The target is the bacterial septation protein SpoVG.

Target sequence: MNISEIRITLRDDNKLKGFASITIDNAFVIRGLKVIEGASGLFIAMPSRKRRDGTFQDIAHPINVETRELMERQVIAAYRKELQRVESGEIPPPERQGSFGGGNGDSVMEERF

Starting nanobody, numbered sequentially along the chain: DVQLVESGGGLVNPGGSLRLSCAASGRTFSTLSMGWFRQAPGKEREFVVAISPGGSIYQAVSLEGRFTISRDNAKNTVYLQINSLRPEDTAVYYCASVDADIGSALKSRLAHDYWGQGTLVTVSS

The predicted pose of the binder on its target:
Amino acid sequence: MNISEIRITLRDDNKLKGFASITIDNAFVIRGLKVIEGASGLFIAMPSRKRRDGTFQDIAHPINVETRELMERQVIAAYRKELQRVESGEIPPPERQGSFGGGNGDSVMEERF
Amino acid sequence: DVQLVESGGGLVNPGGSLRLSCAASGRTFSTLSMGWFRQAPGKEREFVVAISPGGSIYQAVSLEGRFTISRDNAKNTVYLQINSLRPEDTAVYYCASVDADIGSALKSRLAHDYWGQGTLVTVSS
């Protein structure tokens, strides 16, 4: 599996640092990944939806450790690169309204498609 | 700076029920996400259920709805109701928390900054 593109949307928040999308082999996109500041450093949460029974199920996820670690390393590296672009002045910082108007990124309604 | 204290563990018969409590202190409770994890002998700590500050509930699919979380903001307490207990539910149950609303990321043990010492639930075989 080759991740051909990673897009990062930064947030001004202590825990939910941003969202990511990944493009696989220039052909398939997964959106809604979260960059989370965990207790022991950054980790990546998969996009999830809420089912009618109240459970949450990942829309997409790695099925082996090697793929999970590779995806996490590459997405975290892209996040840090995007953060450095902000710090260097190449792009503007994210808006401070992280908790206002922005959700936690989970889908909570039925999905079509 | 958040202290979590679990209570209510013990020995129960298969098919029985048990309610666990977790008292939280040290921060404004209404902004905390609260969760329950468990660790069976020889296994990794696994997600059971969580509740966001706004009351959204996140449940592990594999537990078949037998585990119900609720919160009482007036008592700074979260509860775990366990029904239809099975021998495979034998584990140490941990209360966990993070002062943020991060949605389904609450299912990851890595998301939680604060942990209780755990309470043992034993289901006789």

Every structure and binding outcome here is a computed prediction, and nothing has been measured.

Upon mutating the binder's tyrosine 58 to glutamine, the complex is predicted to form less readily. Tyr58, in CDR2, rests against the target's Phe56. Glutamine still touches that ring, but probably makes a poorer partner than an aromatic does, and a hydrogen bond from binder Asp101 to target Asn104 disappears. The starting design remains the running best, and we build on it until a mutant beats it.

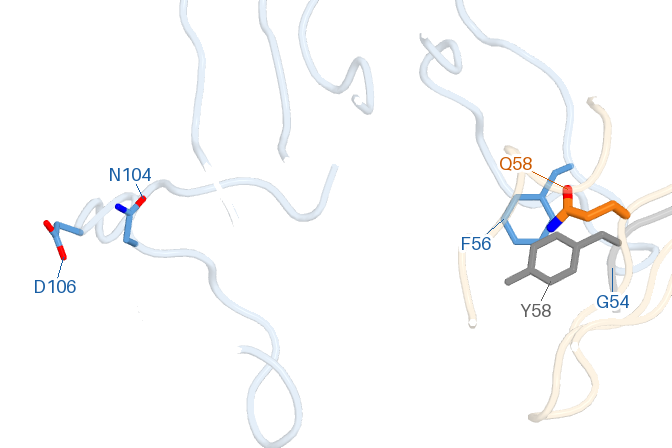
Tyrosine 58 to glutamine near target Phe56 and Asn104, with the old side chain gray, the new one orange and the target's residues blue. Here and below, any dashes link polar atoms that lie close in one sampled model; the discussion ignores those that don't recur across predictions.

Think of tyrosine 58 to valine, together with aspartate 113 to glycine, as a large downgrade to predicted binding. The mutant has no reliable placement on the target. It gives up both the ring against target Phe56 and the CDR3 salt bridge to target Lys15, so we cannot divide the blame.

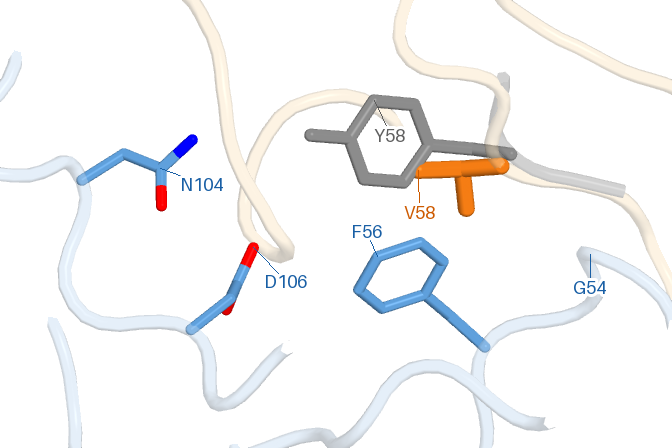
Tyrosine 58 to valine near target Phe56, with the mutant laid onto the earlier design's pose.

For valine 98 to threonine, predicted binding is far lower, and the docking becomes uncertain. Val98, in CDR3, lies against target Lys15. Threonine has nearly the same shape but trades a methyl for a hydroxyl, which suggests that this spot needs a nonpolar surface, perhaps for the lysine's hydrocarbon stem.

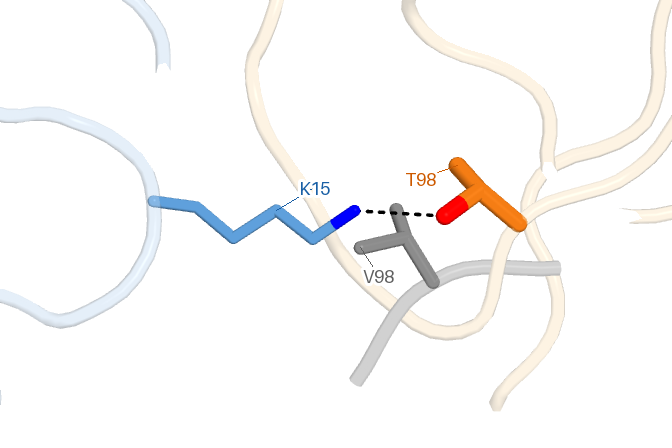
Valine 98 to threonine beside target Lys15.

Between the running best and the lysine 107 to arginine mutant, neither is predicted to be the better binder. This CDR3 lysine forms a salt bridge with target Asp58. Arginine preserves it and adds a hydrogen bond to target Ser48, without evident benefit. Either positive side chain seems to serve, and we keep lysine.

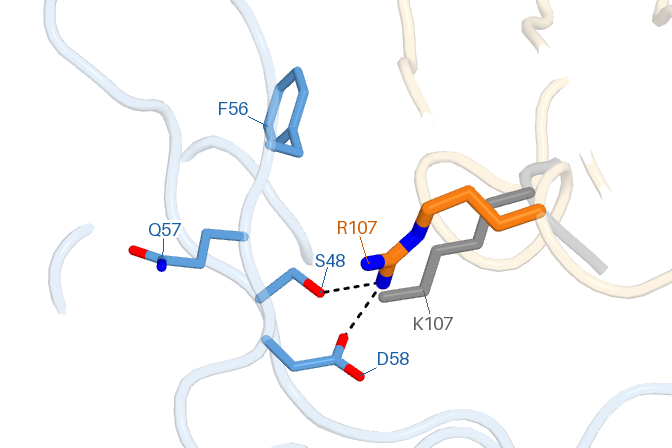
Lysine 107 to arginine near target Ser48 and Asp58.

The serine 104 to glutamate mutant, set against the running best, is a much weaker predicted binder. Ser104, in CDR3, hydrogen-bonds to target Asp106 through both side chain and backbone. Glutamate loses these bonds and leans on target Phe56 instead, plausibly repelled by the aspartate. Binder Asp101 also lets go of target Asn104, and the backbone of binder Ile102 releases target Lys34.

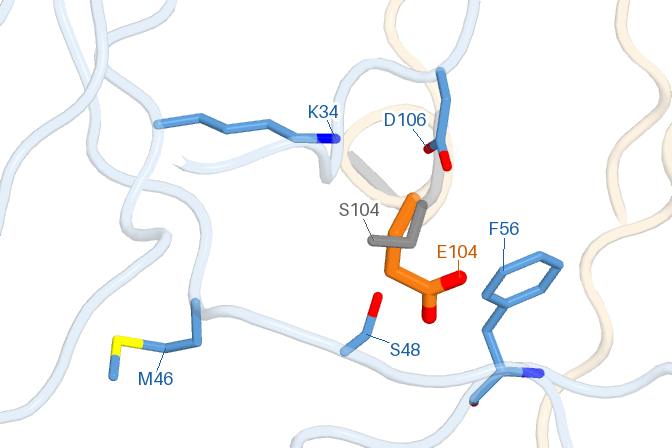
Serine 104 to glutamate among target Lys34, Phe56 and Asp106.

With lysine 107 to tyrosine, predicted affinity is severely compromised. No convincing complex emerges, and tyrosine has no charge to offer target Asp58. Since arginine is tolerated here, the likely requirement is a flexible, positive side chain.

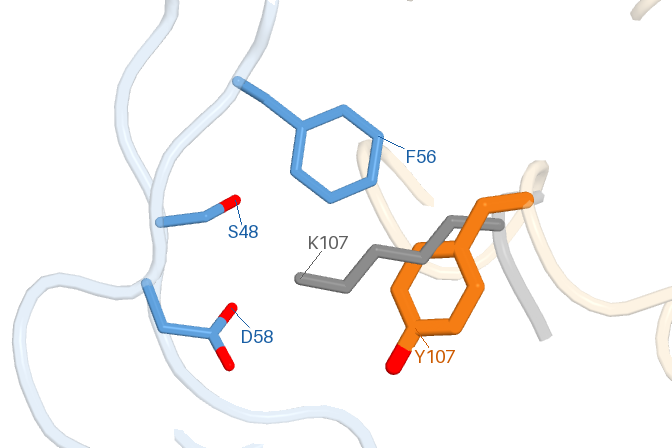
Lysine 107 to tyrosine near target Phe56 and Asp58.

Upon changing aspartate 113 to asparagine, the modelled complex forms far less readily. The shape is almost unchanged, but the salt bridge to target Lys15 becomes a neutral hydrogen bond. A new bond from binder Lys107 to the backbone of target Phe56 does not compensate. The negative charge itself appears to matter.

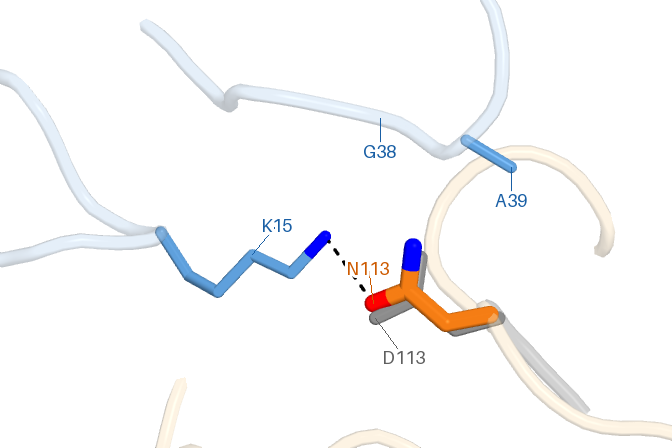
Aspartate 113 to asparagine beside target Lys15.

Think of isoleucine 57 to leucine, paired with serine 108 to glutamine, as a steep downgrade in expected binding. Ile57, in CDR2, only grazes target Gly54 and Phe56, while Ser108, in CDR3, sits against target Phe43. The mutant finds no dependable pose. Glutamine may be too bulky beside that ring, though neither mutation is tested alone.

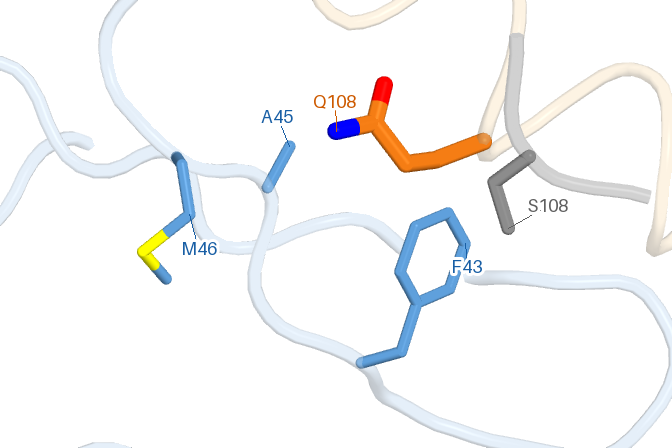
Serine 108 to glutamine near target Phe43, with the mutant laid onto the earlier design's pose.

For leucine 110 to lysine, predicted binding is higher. Both residues pack against target Phe43 and make a backbone-to-backbone hydrogen bond with target Ala39. Elsewhere, binder Tyr58 gains a hydrogen bond to target Asn104. Lysine's stem can stand in for leucine, and its charge may suit the nearby target Glu72, but no salt bridge appears, so the local contacts do not explain the gain. This mutant becomes the running best.

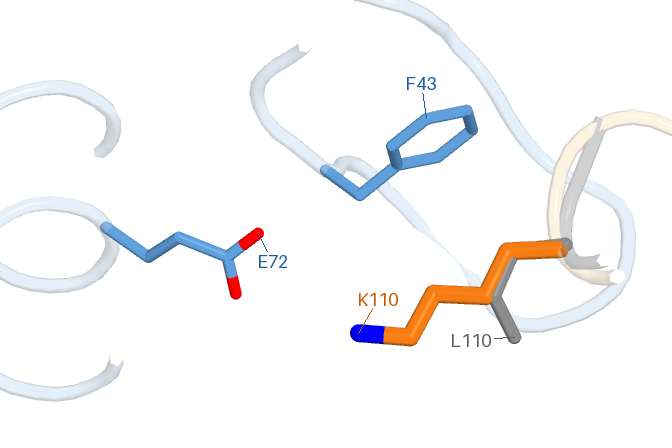
Leucine 110 to lysine near target Phe43 and Glu72.

Of the running best and a mutant carrying glutamine 59 to aspartate and lysine 110 to tyrosine, the better predicted binder is the running best, by a wide margin. Asp59, in CDR2, keeps glutamine's contact with target Thr55 and adds a salt bridge to target Arg51. Tyr110 retains the contacts with target Ala39 and Phe43. Other contacts rearrange: binder Val61 shifts from target Thr55 to Gln57, and binder Ser104 leaves target Phe56 and bonds to the backbone of target Met46. Nothing here clearly accounts for the drop, but an added salt bridge is evidently no guarantee.

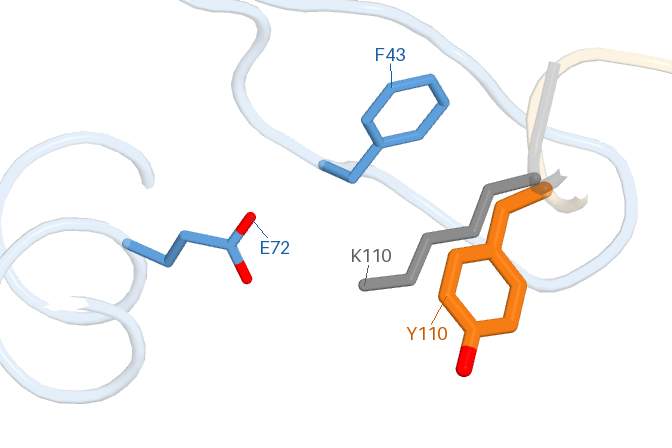
Lysine 110 to tyrosine near target Phe43 and Glu72.

The mutant with lysine 110 to arginine and aspartate 113 to leucine is expected to bind far more weakly than the running best. It has no trustworthy docked position. Arginine conserves the charge at 110, whereas leucine cannot form the salt bridge to target Lys15. The earlier asparagine result makes position 113 the likelier cause.

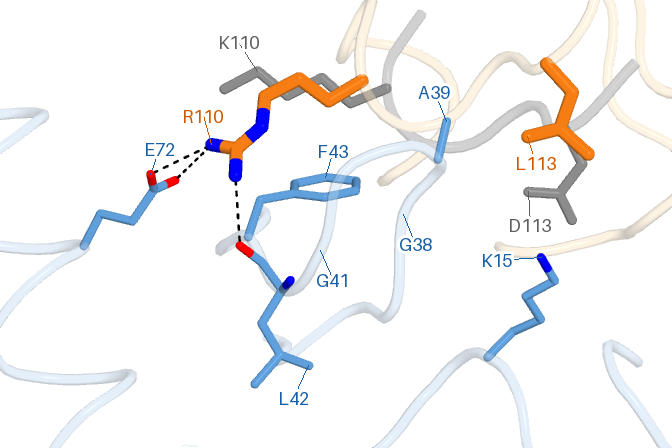
Lysine 110 to arginine and aspartate 113 to leucine, with target Lys15, Phe43 and Glu72.

With glycine 103 to asparagine, computed affinity is badly compromised. Gly103, in CDR3, merely brushes target Lys34, Asn104 and Asp106, yet its replacement leaves the binding mode unresolved. Perhaps there is little room for a side chain, or the loop needs backbone angles that favor glycine.

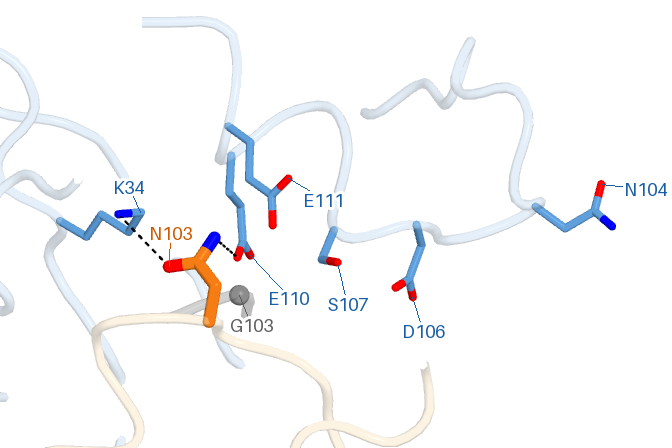
Glycine 103 to asparagine near target Lys34, Asn104 and Asp106.

Upon mutating alanine 100 to arginine and aspartate 113 to isoleucine, the complex is predicted to form much less readily. Both original CDR3 residues engage target Lys15, alanine by packing and aspartate by charge. The mutant puts a positive group near that lysine while removing its negative partner, and either change could explain why it fails to dock convincingly.

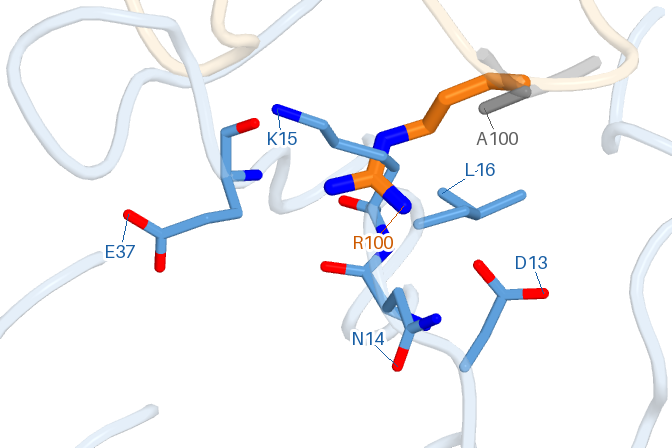
Alanine 100 to arginine near target Lys15, with the mutant laid onto the earlier design's pose.

Think of tyrosine 58 to histidine, combined with valine 98 to aspartate, as a major downgrade to modelled binding. No credible pose remains. Histidine is shorter than the tyrosine that spans target Phe56 and Asn104. Aspartate might look like a partner for target Lys15, but it removes nonpolar surface where even threonine was poorly tolerated. We cannot separate the two effects.

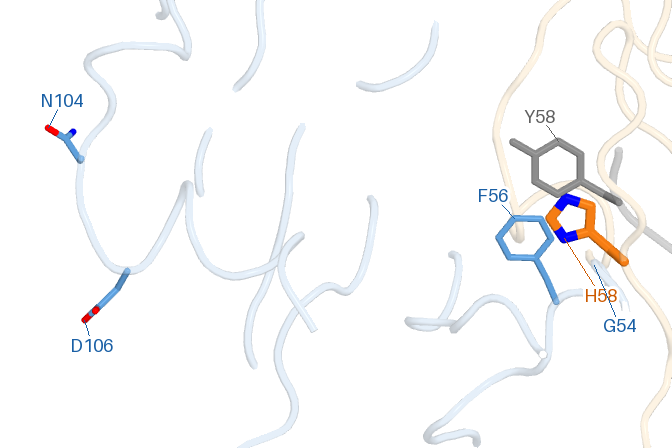
Tyrosine 58 to histidine near target Phe56 and Asn104.

For serine 52 to asparagine together with serine 104 to asparagine, predicted binding is higher. Position 52, in CDR2, goes from no steady contact to a light touch on target Asn104. In the running best, binder Ser104 hydrogen-bonds to target Ser48 and Asp106 and touches target Phe56. Asparagine there keeps the backbone bond to Asp106, packs against Ser48, and hydrogen-bonds to target Lys34 and the backbone of target Met46.

Binder Tyr58 also gains a bond to target Asp106, and binder Ala105 now meets target Phe43. A neutral amide can both donate and accept hydrogen bonds, which may suit this mixed polar site better than glutamate does. The credit belongs to the pair, however, and both mutations enter the running best.

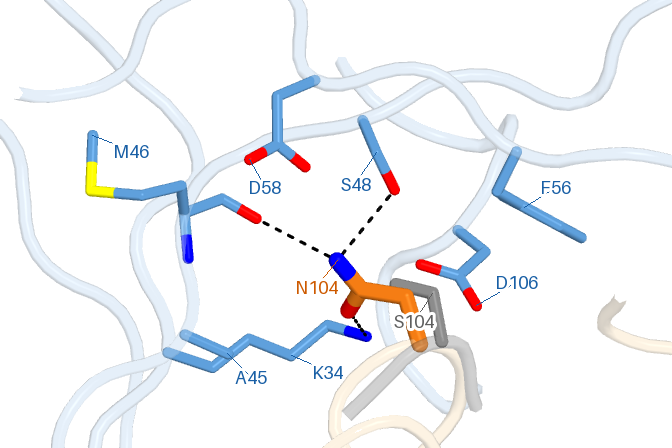
Serine 104 to asparagine among target Lys34, Met46, Ser48 and Asp106.

Between the running best and the mutant with aspartate 101 to serine and lysine 110 to arginine, the predictions favor the running best. Arg110 keeps lysine's contacts and adds a salt bridge to target Glu72 and a hydrogen bond to the backbone of target Leu42. But Asp101, in CDR3, packs against and hydrogen-bonds to target Asn104, which serine scarcely reaches. That loss may outweigh the gains, although the mutations are not tested separately.

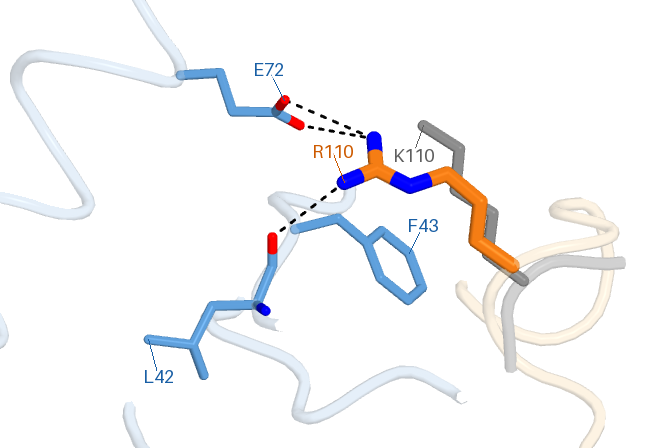
Lysine 110 to arginine near target Leu42, Phe43 and Glu72.

The glycine 103 to alanine mutant, set against the running best, is a weaker predicted binder. The added methyl packs against target Glu110, but binder Tyr58 loses its hydrogen bonds to target Asn104 and Asp106, and binder Asp101 loses its bond to target Asn104. Taken with the asparagine result, this suggests that even a small side chain here disturbs the neighboring polar contacts.

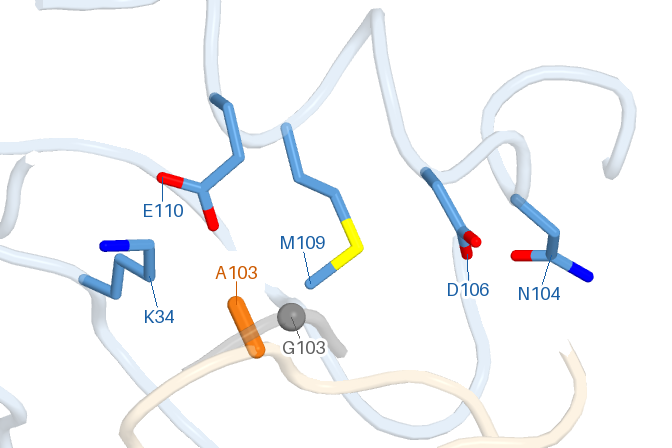
Glycine 103 to alanine near target Asn104, Asp106 and Glu110.

The best design overall carries serine 52 to asparagine, serine 104 to asparagine and leucine 110 to lysine. Its interface is modelled with confidence, and it is predicted to bind far better than the start.

Final sequence: DVQLVESGGGLVNPGGSLRLSCAASGRTFSTLSMGWFRQAPGKEREFVVAINPGGSIYQAVSLEGRFTISRDNAKNTVYLQINSLRPEDTAVYYCASVDADIGNALKSRKAHDYWGQGTLVTVSS

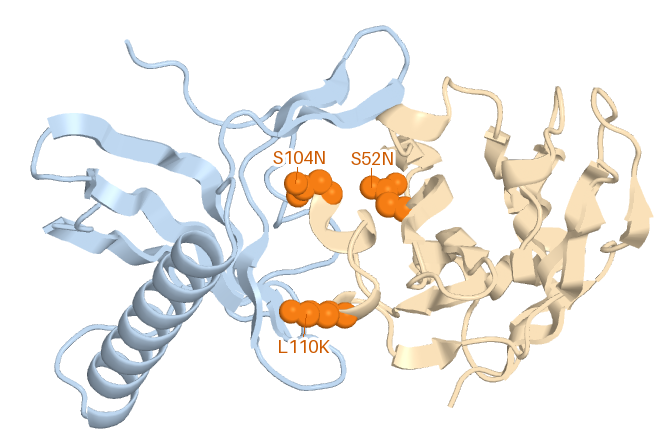
The whole final complex, with the target pale blue, the binder pale orange and the side chains that differ from the start as orange spheres.

So what does SpoVG want from a binder? The predictions favor an interface carried mainly by CDR3. Target Lys15 wants a negative charge at binder position 113, with small nonpolar Val98 and Ala100 alongside. Target Asp58 wants lysine or arginine at 107. Target Phe43 is covered by binder Ala105, Ser108, Ala111 and Lys110, whose backbone also bonds to target Ala39, while binder Ile102 packs against target Lys15 and Ile36.

Around target Asn104 and Asp106, the favored binder residues are Asp101, Gly103 and a neutral Asn104, the last accompanied by Asn52. From CDR2, Tyr58 joins this network while resting on target Phe56. The predictions argue against losing the charge at 107 or 113, a polar residue at 98, a side chain at 103, glutamate at 104, and trading established contacts for new ones.